Engineer: The target is succinate dehydrogenase from Rhodobacterales: MTKLAAFLLLALAACTPASRDDLTRAAAKTAIRPILADKLPGVPVEPAIDCVIDNANSNELLSLAADSVTGPTASTRQIVTTIVSRTGTIQCLATRGLPALLR

The starting antibody Fv, numbered sequentially along each chain, is: VH: EVTLKESGPALVKPTQTLTLTCTFSGFSFPKFGLLLGWIRQPPGKALEWLANILWNFSNQYNPSLKNRLTISKDTSKNQVVLTMTNMDPVDTATYYCARFLNGAFDVWGQGTMVTVSS VL: DIQMTQSPSSLSASVGDRVTITCLASEDVGHTFAWYQQKPGKAPKLLIYARNKLHSGVPSRFSGSGSGTDYTLTISSLQPEDFATYYCQQDHDNYMTFGGGTKVEIK

Co-folded model of the target and the binder:
Amino acid sequence: MTKLAAFLLLALAACTPASRDDLTRAAAKTAIRPILADKLPGVPVEPAIDCVIDNANSNELLSLAADSVTGPTASTRQIVTTIVSRTGTIQCLATRGLPALLR
Amino acid sequence: EVTLKESGPALVKPTQTLTLTCTFSGFSFPKFGLLLGWIRQPPGKALEWLANILWNFSNQYNPSLKNRLTISKDTSKNQVVLTMTNMDPVDTATYYCARFLNGAFDVWGQGTMVTVSS
Amino acid sequence: DIQMTQSPSSLSASVGDRVTITCLASEDVGHTFAWYQQKPGKAPKLLIYARNKLHSGVPSRFSGSGSGTDYTLTISSLQPEDFATYYCQQDHDNYMTFGGGTKVEIK
Repeated sequence: MTKLAAFLLLALAACTPASRDDLTRAAAKTAIRPILADKLPGVPVEPAIDCVIDNANSNELLSLAADSVTGPTASTRQIVTTIVSRTGTIQCLATRGLPALLR
Repeated sequence: EVTLKESGPALVKPTQTLTLTCTFSGFSFPKFGLLLGWIRQPPGKALEWLANILWNFSNQYNPSLKNRLTISKDTSKNQVVLTMTNMDPVDTATYYCARFLNGAFDVWGQGTMVTVSS
Repeated sequence: DIQMTQSPSSLSASVGDRVTITCLASEDVGHTFAWYQQKPGKAPKLLIYARNKLHSGVPSRFSGSGSGTDYTLTISSLQPEDFATYYCQQDHDNYMTFGGGTKVEIK
């Protein structure tokens, strides 16, 4: 086994299911941050990001993570809009002291 | 401590409208973000979600029952009210009120048995 | 509509056994997924919320796992007080569905 093959196997082993989920969530946050910051000027955006990410399904997280590479699109904004309309997301925002964001 | 208590008639005739009230306590401040739901369970059968009310936001209804259900609130009495029209014997069940938080119903009332019979 | 298929519908096991209960969703329901325990004549009690988080006061022998469409409740060492019916629940897309239930009987 060459040094390159050994390095690649170690890199794949470091990408456990939990590590891949963490990377996907981090990439998804990167994609949605500018969308939420634009809608929430002057307000801490991090709690809102967490509410959106925690209420996304697996396919949505993967799509948002992919958009972090290409930048936000109309599709990115539609995915965020769908998630924000969910009762779980709305309750998350309301209970974290962001009632002004929910009008 | 958060508590929930259901009340309403134990017996309802077919075609009548059922009205159930859930009285809650242990919420010491604005009810913004409070989410209460109704769940029923026919004898020996599975749980069935009926409706949710999220304070100051849209209500949610089970799509298969939407035309028969109305959920409303009375903030001054700490109450949530469920009405269900055109009752039928198949609607005989224990009806629960529950609080929803963090994606789950974490506090439940004791339940009230409603029998629909002639 | 999202269909929830819970299996098995019933099981019998001995004290100390590892018990696994599965819920399959017809579509991706995300991580806001819950498990409940219900004893005869009582209201349900929350066991697991947010897919894998243990509710306060629930013994550590209970655990939840899964993602996407496949979710599992595990009891690592069954105790006599675990005789009950178990329900899964999803809350994706602004409505909620419970599984059909799994009745656990202790031999």

However plausible they look, the structures and binding effects here are computed, not measured.

In your view, does heavy-chain Phe100Ser, in CDR-H3, push affinity up or down?

Analyst: Far down, by prediction. The backbone of Phe100 hydrogen-bonds to target Gln91, whereas the serine variant has no reliable binding pose. Serine has the same backbone, so the ring may help hold the loop in place.

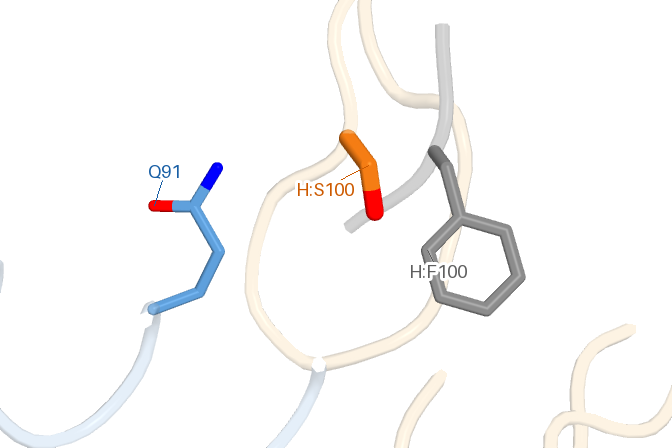
Heavy-chain Phe100Ser is shown near target Gln91, with the old side chain gray, the new one orange and the target blue. Throughout, dashed lines are the polar contacts of just the one model drawn; the text follows the consensus of the predictions, so the two can differ.

Engineer: Is binding gained or reduced with heavy-chain Phe32Met/Leu35Gln/Phe100Tyr?

Analyst: Predicted binding is greatly reduced. In the baseline's CDR-H1, Phe32 rests against target Ala94 and Pro99, and Leu35 against target Thr87 and Gln91. The variant cannot be placed with confidence, and no single substitution can take the blame.

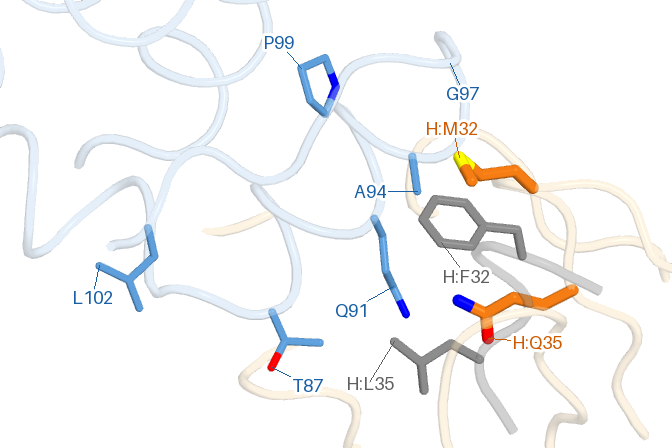
Heavy-chain Phe32Met/Leu35Gln is shown with target Thr87, Gln91, Ala94 and Pro99.

Engineer: What would you anticipate from heavy-chain Gly33Ala, in CDR-H1?

Analyst: A decline in modelled binding. The backbone hydrogen bond to target Gln91 survives and the added methyl meets target Ala94, but heavy-chain Leu54 loses its packing against Gln91. Even this little extra bulk may shift the fit.

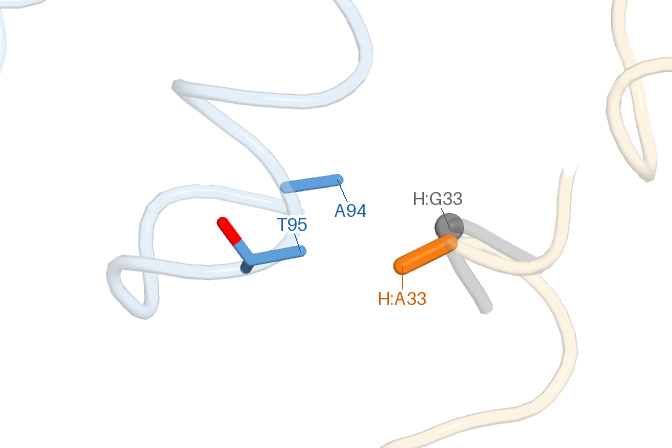
Heavy-chain Gly33Ala appears beside target Ala94 and Thr95.

Engineer: Does light-chain Asp93Gly, in CDR-L3, retain less affinity than the baseline?

Analyst: Yes, it is predicted to retain less. Glycine gives up the salt bridge to target Arg86, and light-chain Asn94 stops leaning on that arginine. Lost charge pairing and a looser loop could both contribute.

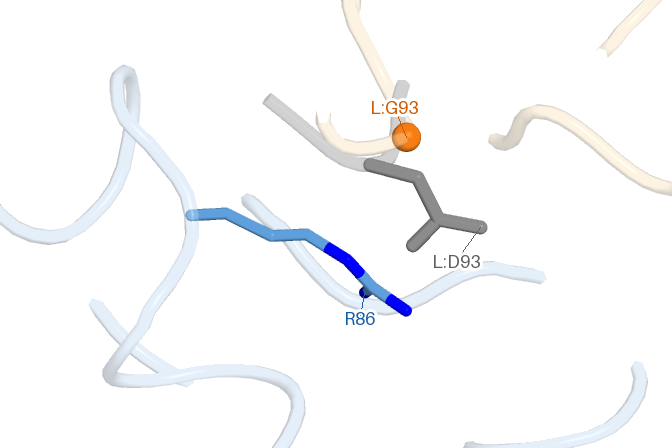
Light-chain Asp93Gly is shown with target Arg86.

Engineer: Tell me whether heavy-chain Leu54Ile/Phe57Tyr/Gln60Tyr, in CDR-H2, gains or loses affinity.

Analyst: It loses predicted affinity. Position 54 keeps target Ile90 but trades Gln91 for Thr87, while Tyr57 preserves the contacts with target Ile90 and Leu102. Gln60's hydrogen bond to target Thr87 gives way to a glancing tyrosine contact. New light-chain contacts with target Arg86 and Thr87 apparently do not compensate.

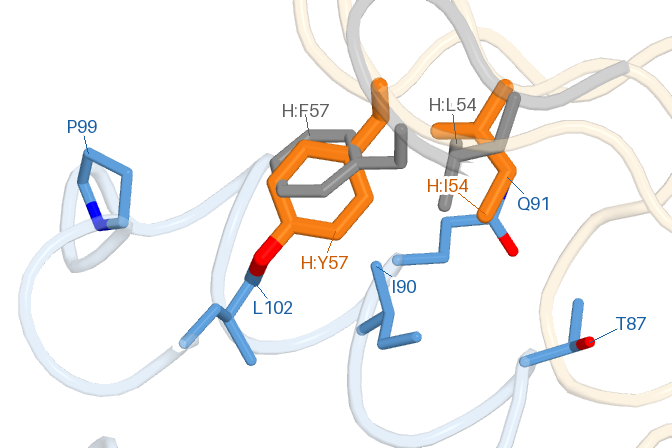
Heavy-chain Leu54Ile/Phe57Tyr appears with target Thr87, Ile90, Gln91 and Leu102.

Engineer: If heavy-chain Phe57Tyr were made alone, would binding suffer?

Analyst: No, it is expected to hold roughly steady. The ring keeps target Ile90 but leaves Leu102, and heavy-chain Phe32 parts from target Ala94 and Pro99, at little apparent cost. This suggests the previous step's decline involves position 54 or 60. The starting design remains the baseline.

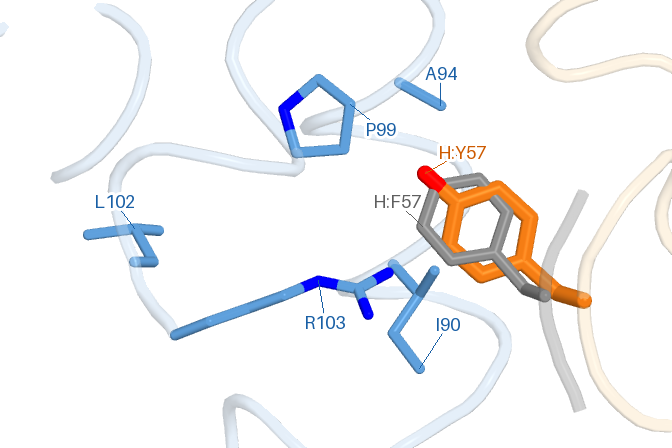
Heavy-chain Phe57Tyr is shown among target Ile90, Ala94, Pro99 and Leu102.

Engineer: Does heavy-chain Phe32Ala with light-chain Asp93Arg/Asn94Phe move affinity up or down?

Analyst: Sharply down in the prediction, with no dependable pose. Alanine removes a packing ring, arginine puts a positive charge where aspartate pairs with target Arg86, and phenylalanine cannot reproduce Asn94's hydrogen bonds to target Thr87. Any of these could be responsible.

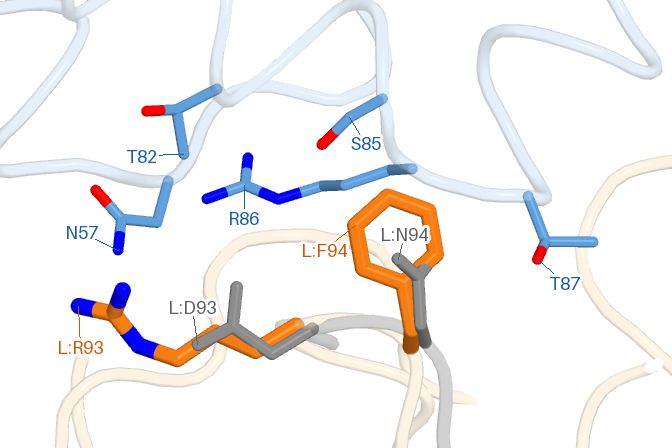
Light-chain Asp93Arg/Asn94Phe is overlaid on the baseline pose near target Ser85, Arg86 and Thr87.

Engineer: Is binding gained or reduced with just light-chain Asn94Leu?

Analyst: Computed binding is heavily reduced. Asn94 lies against target Arg86 and hydrogen-bonds to both the backbone and side chain of target Thr87. Leucine is similar in size but nonpolar, and yields no convincing pose, so the amide's bonds probably anchor this loop.

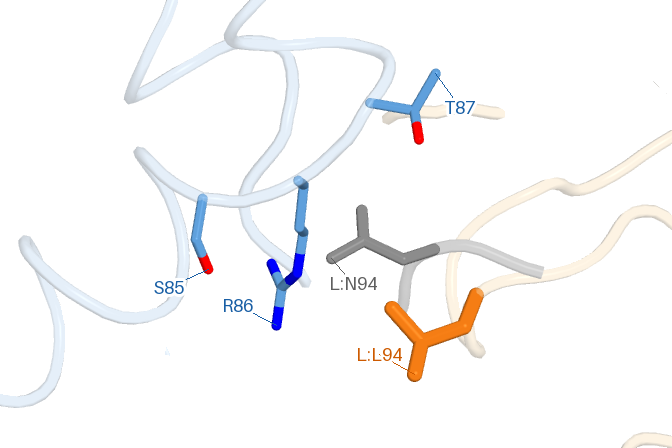
Light-chain Asn94Leu appears with target Ser85, Arg86 and Thr87.

Engineer: What would you expect from heavy-chain Leu35Trp/Phe57Thr with light-chain Asp28Phe?

Analyst: A large predicted decline, and the pose becomes uncertain. Tryptophan may crowd target Thr87 and Gln91, while threonine offers target Ile90 less surface. In CDR-L1, phenylalanine cannot replace Asp28's hydrogen bonds to the backbone of target Ser58 and Asn59. These effects cannot be separated here.

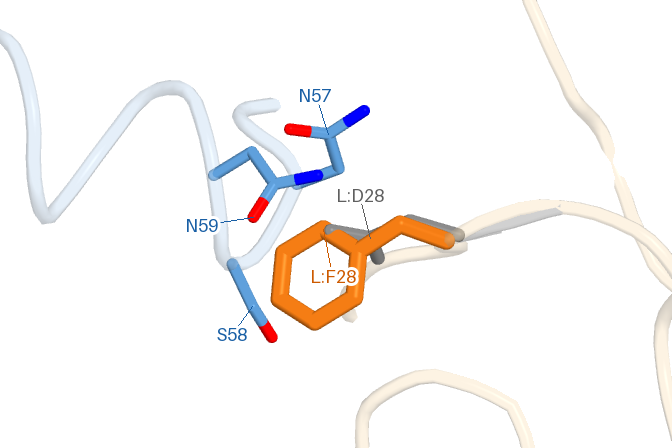
Light-chain Asp28Phe is overlaid on the baseline pose beside target Asn57, Ser58 and Asn59.

Engineer: Does heavy-chain Gly103Asn, in CDR-H3, retain less affinity than the baseline?

Analyst: No, it is predicted to hold more. Glycine makes no lasting contact, whereas asparagine hydrogen-bonds to target Asn55, plausibly supplying a missing polar partner. Heavy-chain Phe57 also picks up target Ala94, and light-chain His92 hydrogen-bonds to target Arg86. This variant becomes the baseline.

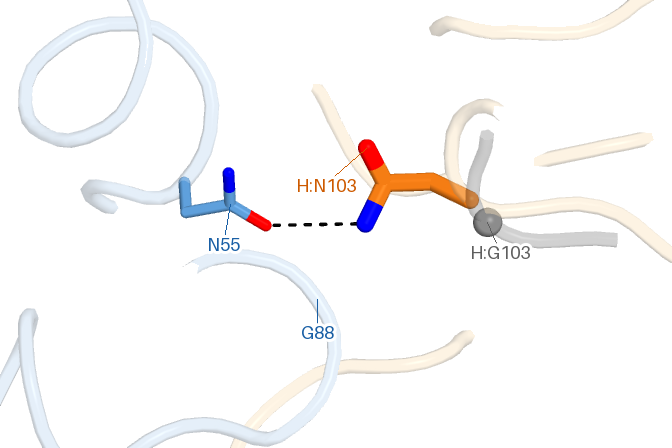
Heavy-chain Gly103Asn is shown with target Asn55 and Gly88.

Engineer: Tell me whether light-chain Asp28Met gains or loses affinity.

Analyst: It loses affinity in the model. Aspartate hydrogen-bonds along target Asn57, Ser58 and Asn59, while methionine merely rests on Asn59. Light-chain His92 and Thr32 also lose target Asn57 and Asn55, respectively. New contacts elsewhere, with target Ser58 and Asp21, seem unable to replace that polar network.

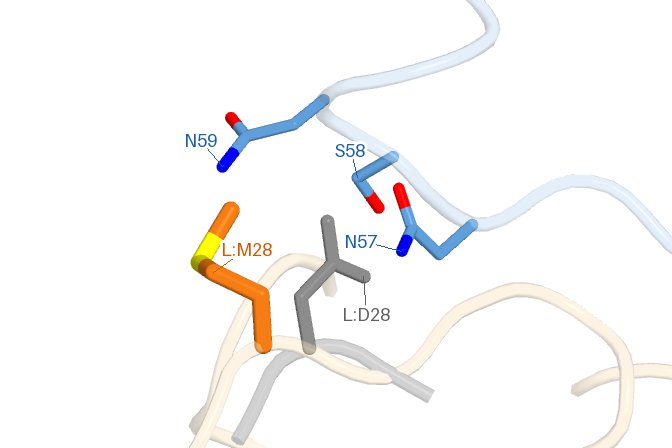
Light-chain Asp28Met appears beside target Asn57, Ser58 and Asn59.

Engineer: If heavy-chain Phe100Met were made, would binding suffer?

Analyst: Yes, predicted binding suffers. The backbone bond to target Gln91 persists. Elsewhere, light-chain His92 loses its hydrogen bond to target Arg86, while contacts appear at target Thr87 and Arg25. These shifts offer no clear explanation, though a structural role for the ring would fit both methionine and serine.

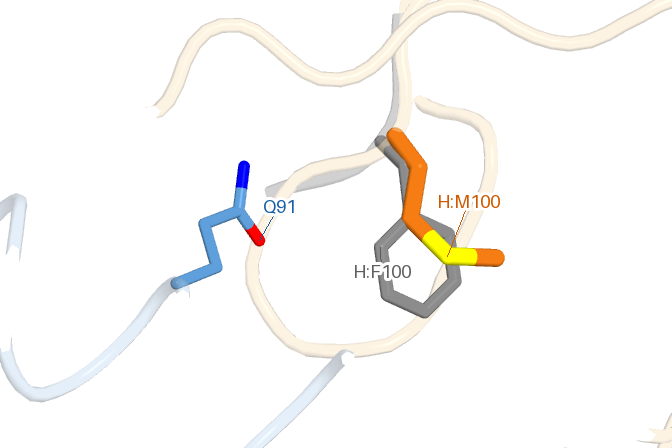
Heavy-chain Phe100Met is shown with target Gln91.

Engineer: Would you say heavy-chain Phe29Arg, in CDR-H1, pushes affinity up or down?

Analyst: Neither direction, the prediction suggests. Neither residue engages the target consistently, which may be why such different chemistry is tolerated. The substitution is not carried forward.

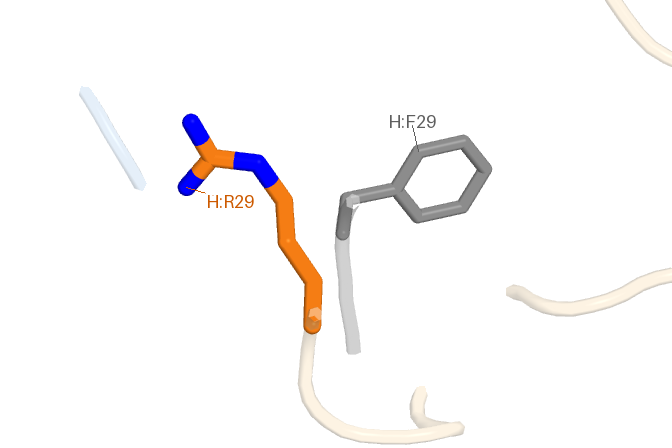
Heavy-chain Phe29Arg is shown with no target residue near enough to draw.

Engineer: Is binding gained or reduced with heavy-chain Phe57Tyr plus light-chain His31Arg/His92Phe?

Analyst: Gained, by prediction. Tyr57 keeps target Ile90, trades Ala94 for Leu102 and hydrogen-bonds to the backbone of target Pro99. In CDR-L1, His31 only grazes the target, whereas Arg31 forms a salt bridge with target Asp21 and lies against target Arg25 despite their like charges. Light-chain Arg51 also pairs with Asp21.

In CDR-L3, Phe92 keeps histidine's packing against target Asn57 and Arg86 without its hydrogen bonds, and light-chain Asp93 loses its salt bridge. Phe57Tyr alone is about neutral in the starting design, hinting that the light-chain substitutions matter, but neither is isolated. All three enter the baseline.

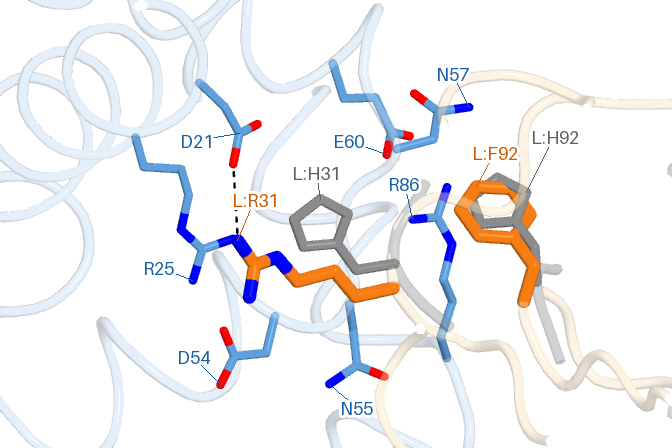
Light-chain His31Arg/His92Phe appears with target Asp21, Arg25, Asn57 and Arg86.

Engineer: What would you anticipate from heavy-chain Leu35Val/Gln60Phe with light-chain Thr32Val?

Analyst: Essentially no change in computed binding. Val35 touches target Thr87 as well as Gln91, position 60 still only skims the surface, and Val32 has less contact with target Asn55 than threonine does. Heavy-chain gains around target Thr87 and Gln91 may offset losses such as light-chain Arg51's salt bridge. The baseline stands.

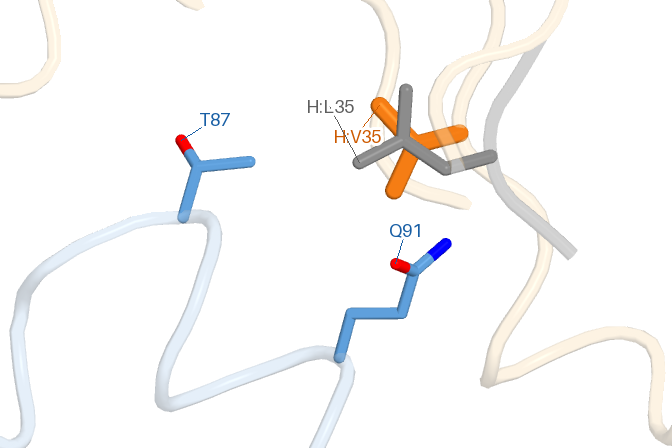
Heavy-chain Leu35Val is shown with target Thr87 and Gln91.

Engineer: Does heavy-chain Leu101Gly, in CDR-H3, retain less affinity than the baseline?

Analyst: Yes, its predicted affinity is lower. Leucine only brushes target Gln91 and Thr95, yet with glycine, neighboring heavy-chain Phe100 loses its backbone bond to Gln91, and light-chain Arg51 its pairing with target Asp21. Glycine may leave the loop too flexible.

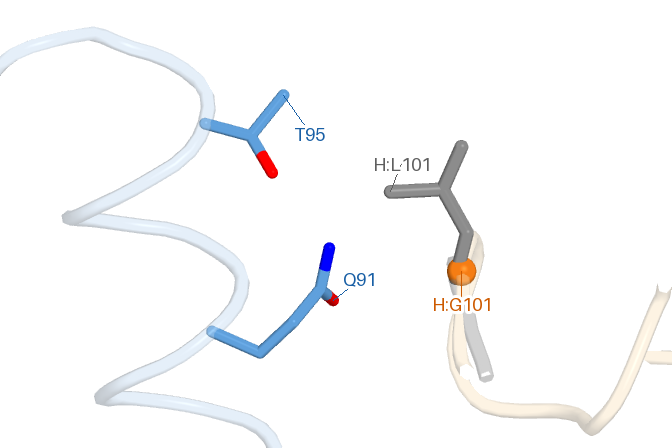
Heavy-chain Leu101Gly appears beside target Gln91 and Thr95.

Engineer: Which design comes out best overall?

Analyst: The one carrying heavy-chain Phe57Tyr/Gly103Asn and light-chain His31Arg/His92Phe. Its interface is confidently modelled, and its predicted binding is far better than the starting design's: VH: EVTLKESGPALVKPTQTLTLTCTFSGFSFPKFGLLLGWIRQPPGKALEWLANILWNYSNQYNPSLKNRLTISKDTSKNQVVLTMTNMDPVDTATYYCARFLNNAFDVWGQGTMVTVSS VL: DIQMTQSPSSLSASVGDRVTITCLASEDVGRTFAWYQQKPGKAPKLLIYARNKLHSGVPSRFSGSGSGTDYTLTISSLQPEDFATYYCQQDFDNYMTFGGGTKVEIK

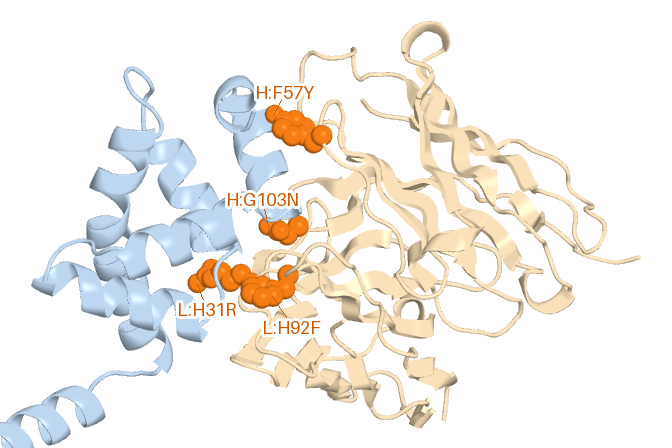
The final complex shows the target in pale blue, the binder in pale orange and the substituted side chains as orange spheres.

Engineer: What does this target want from a binder?

Analyst: The predictions favor short polar side chains at light-chain Asn94 for target Thr87, light-chain Asp28 for target Asn57 and Ser58, and heavy-chain Asn103 for target Asn55. Around target Ile90 and Gln91, they favor nonpolar packing from heavy-chain positions 35 and 54, an aromatic ring at 57, and backbone hydrogen bonds from heavy-chain Gly33 and Phe100. Light-chain Arg31 facing target Asp21, light-chain Phe92 against target Asn57 and Arg86, and heavy-chain Tyr57 are favored as a set.

They argue against hydrophobic replacements at light-chain 28 or 94, enlarging heavy-chain Gly33, removing the ring of heavy-chain Phe100, and glycine at light-chain 93 or heavy-chain 101. Even a side chain that hardly meets the target may hold its neighbors in position.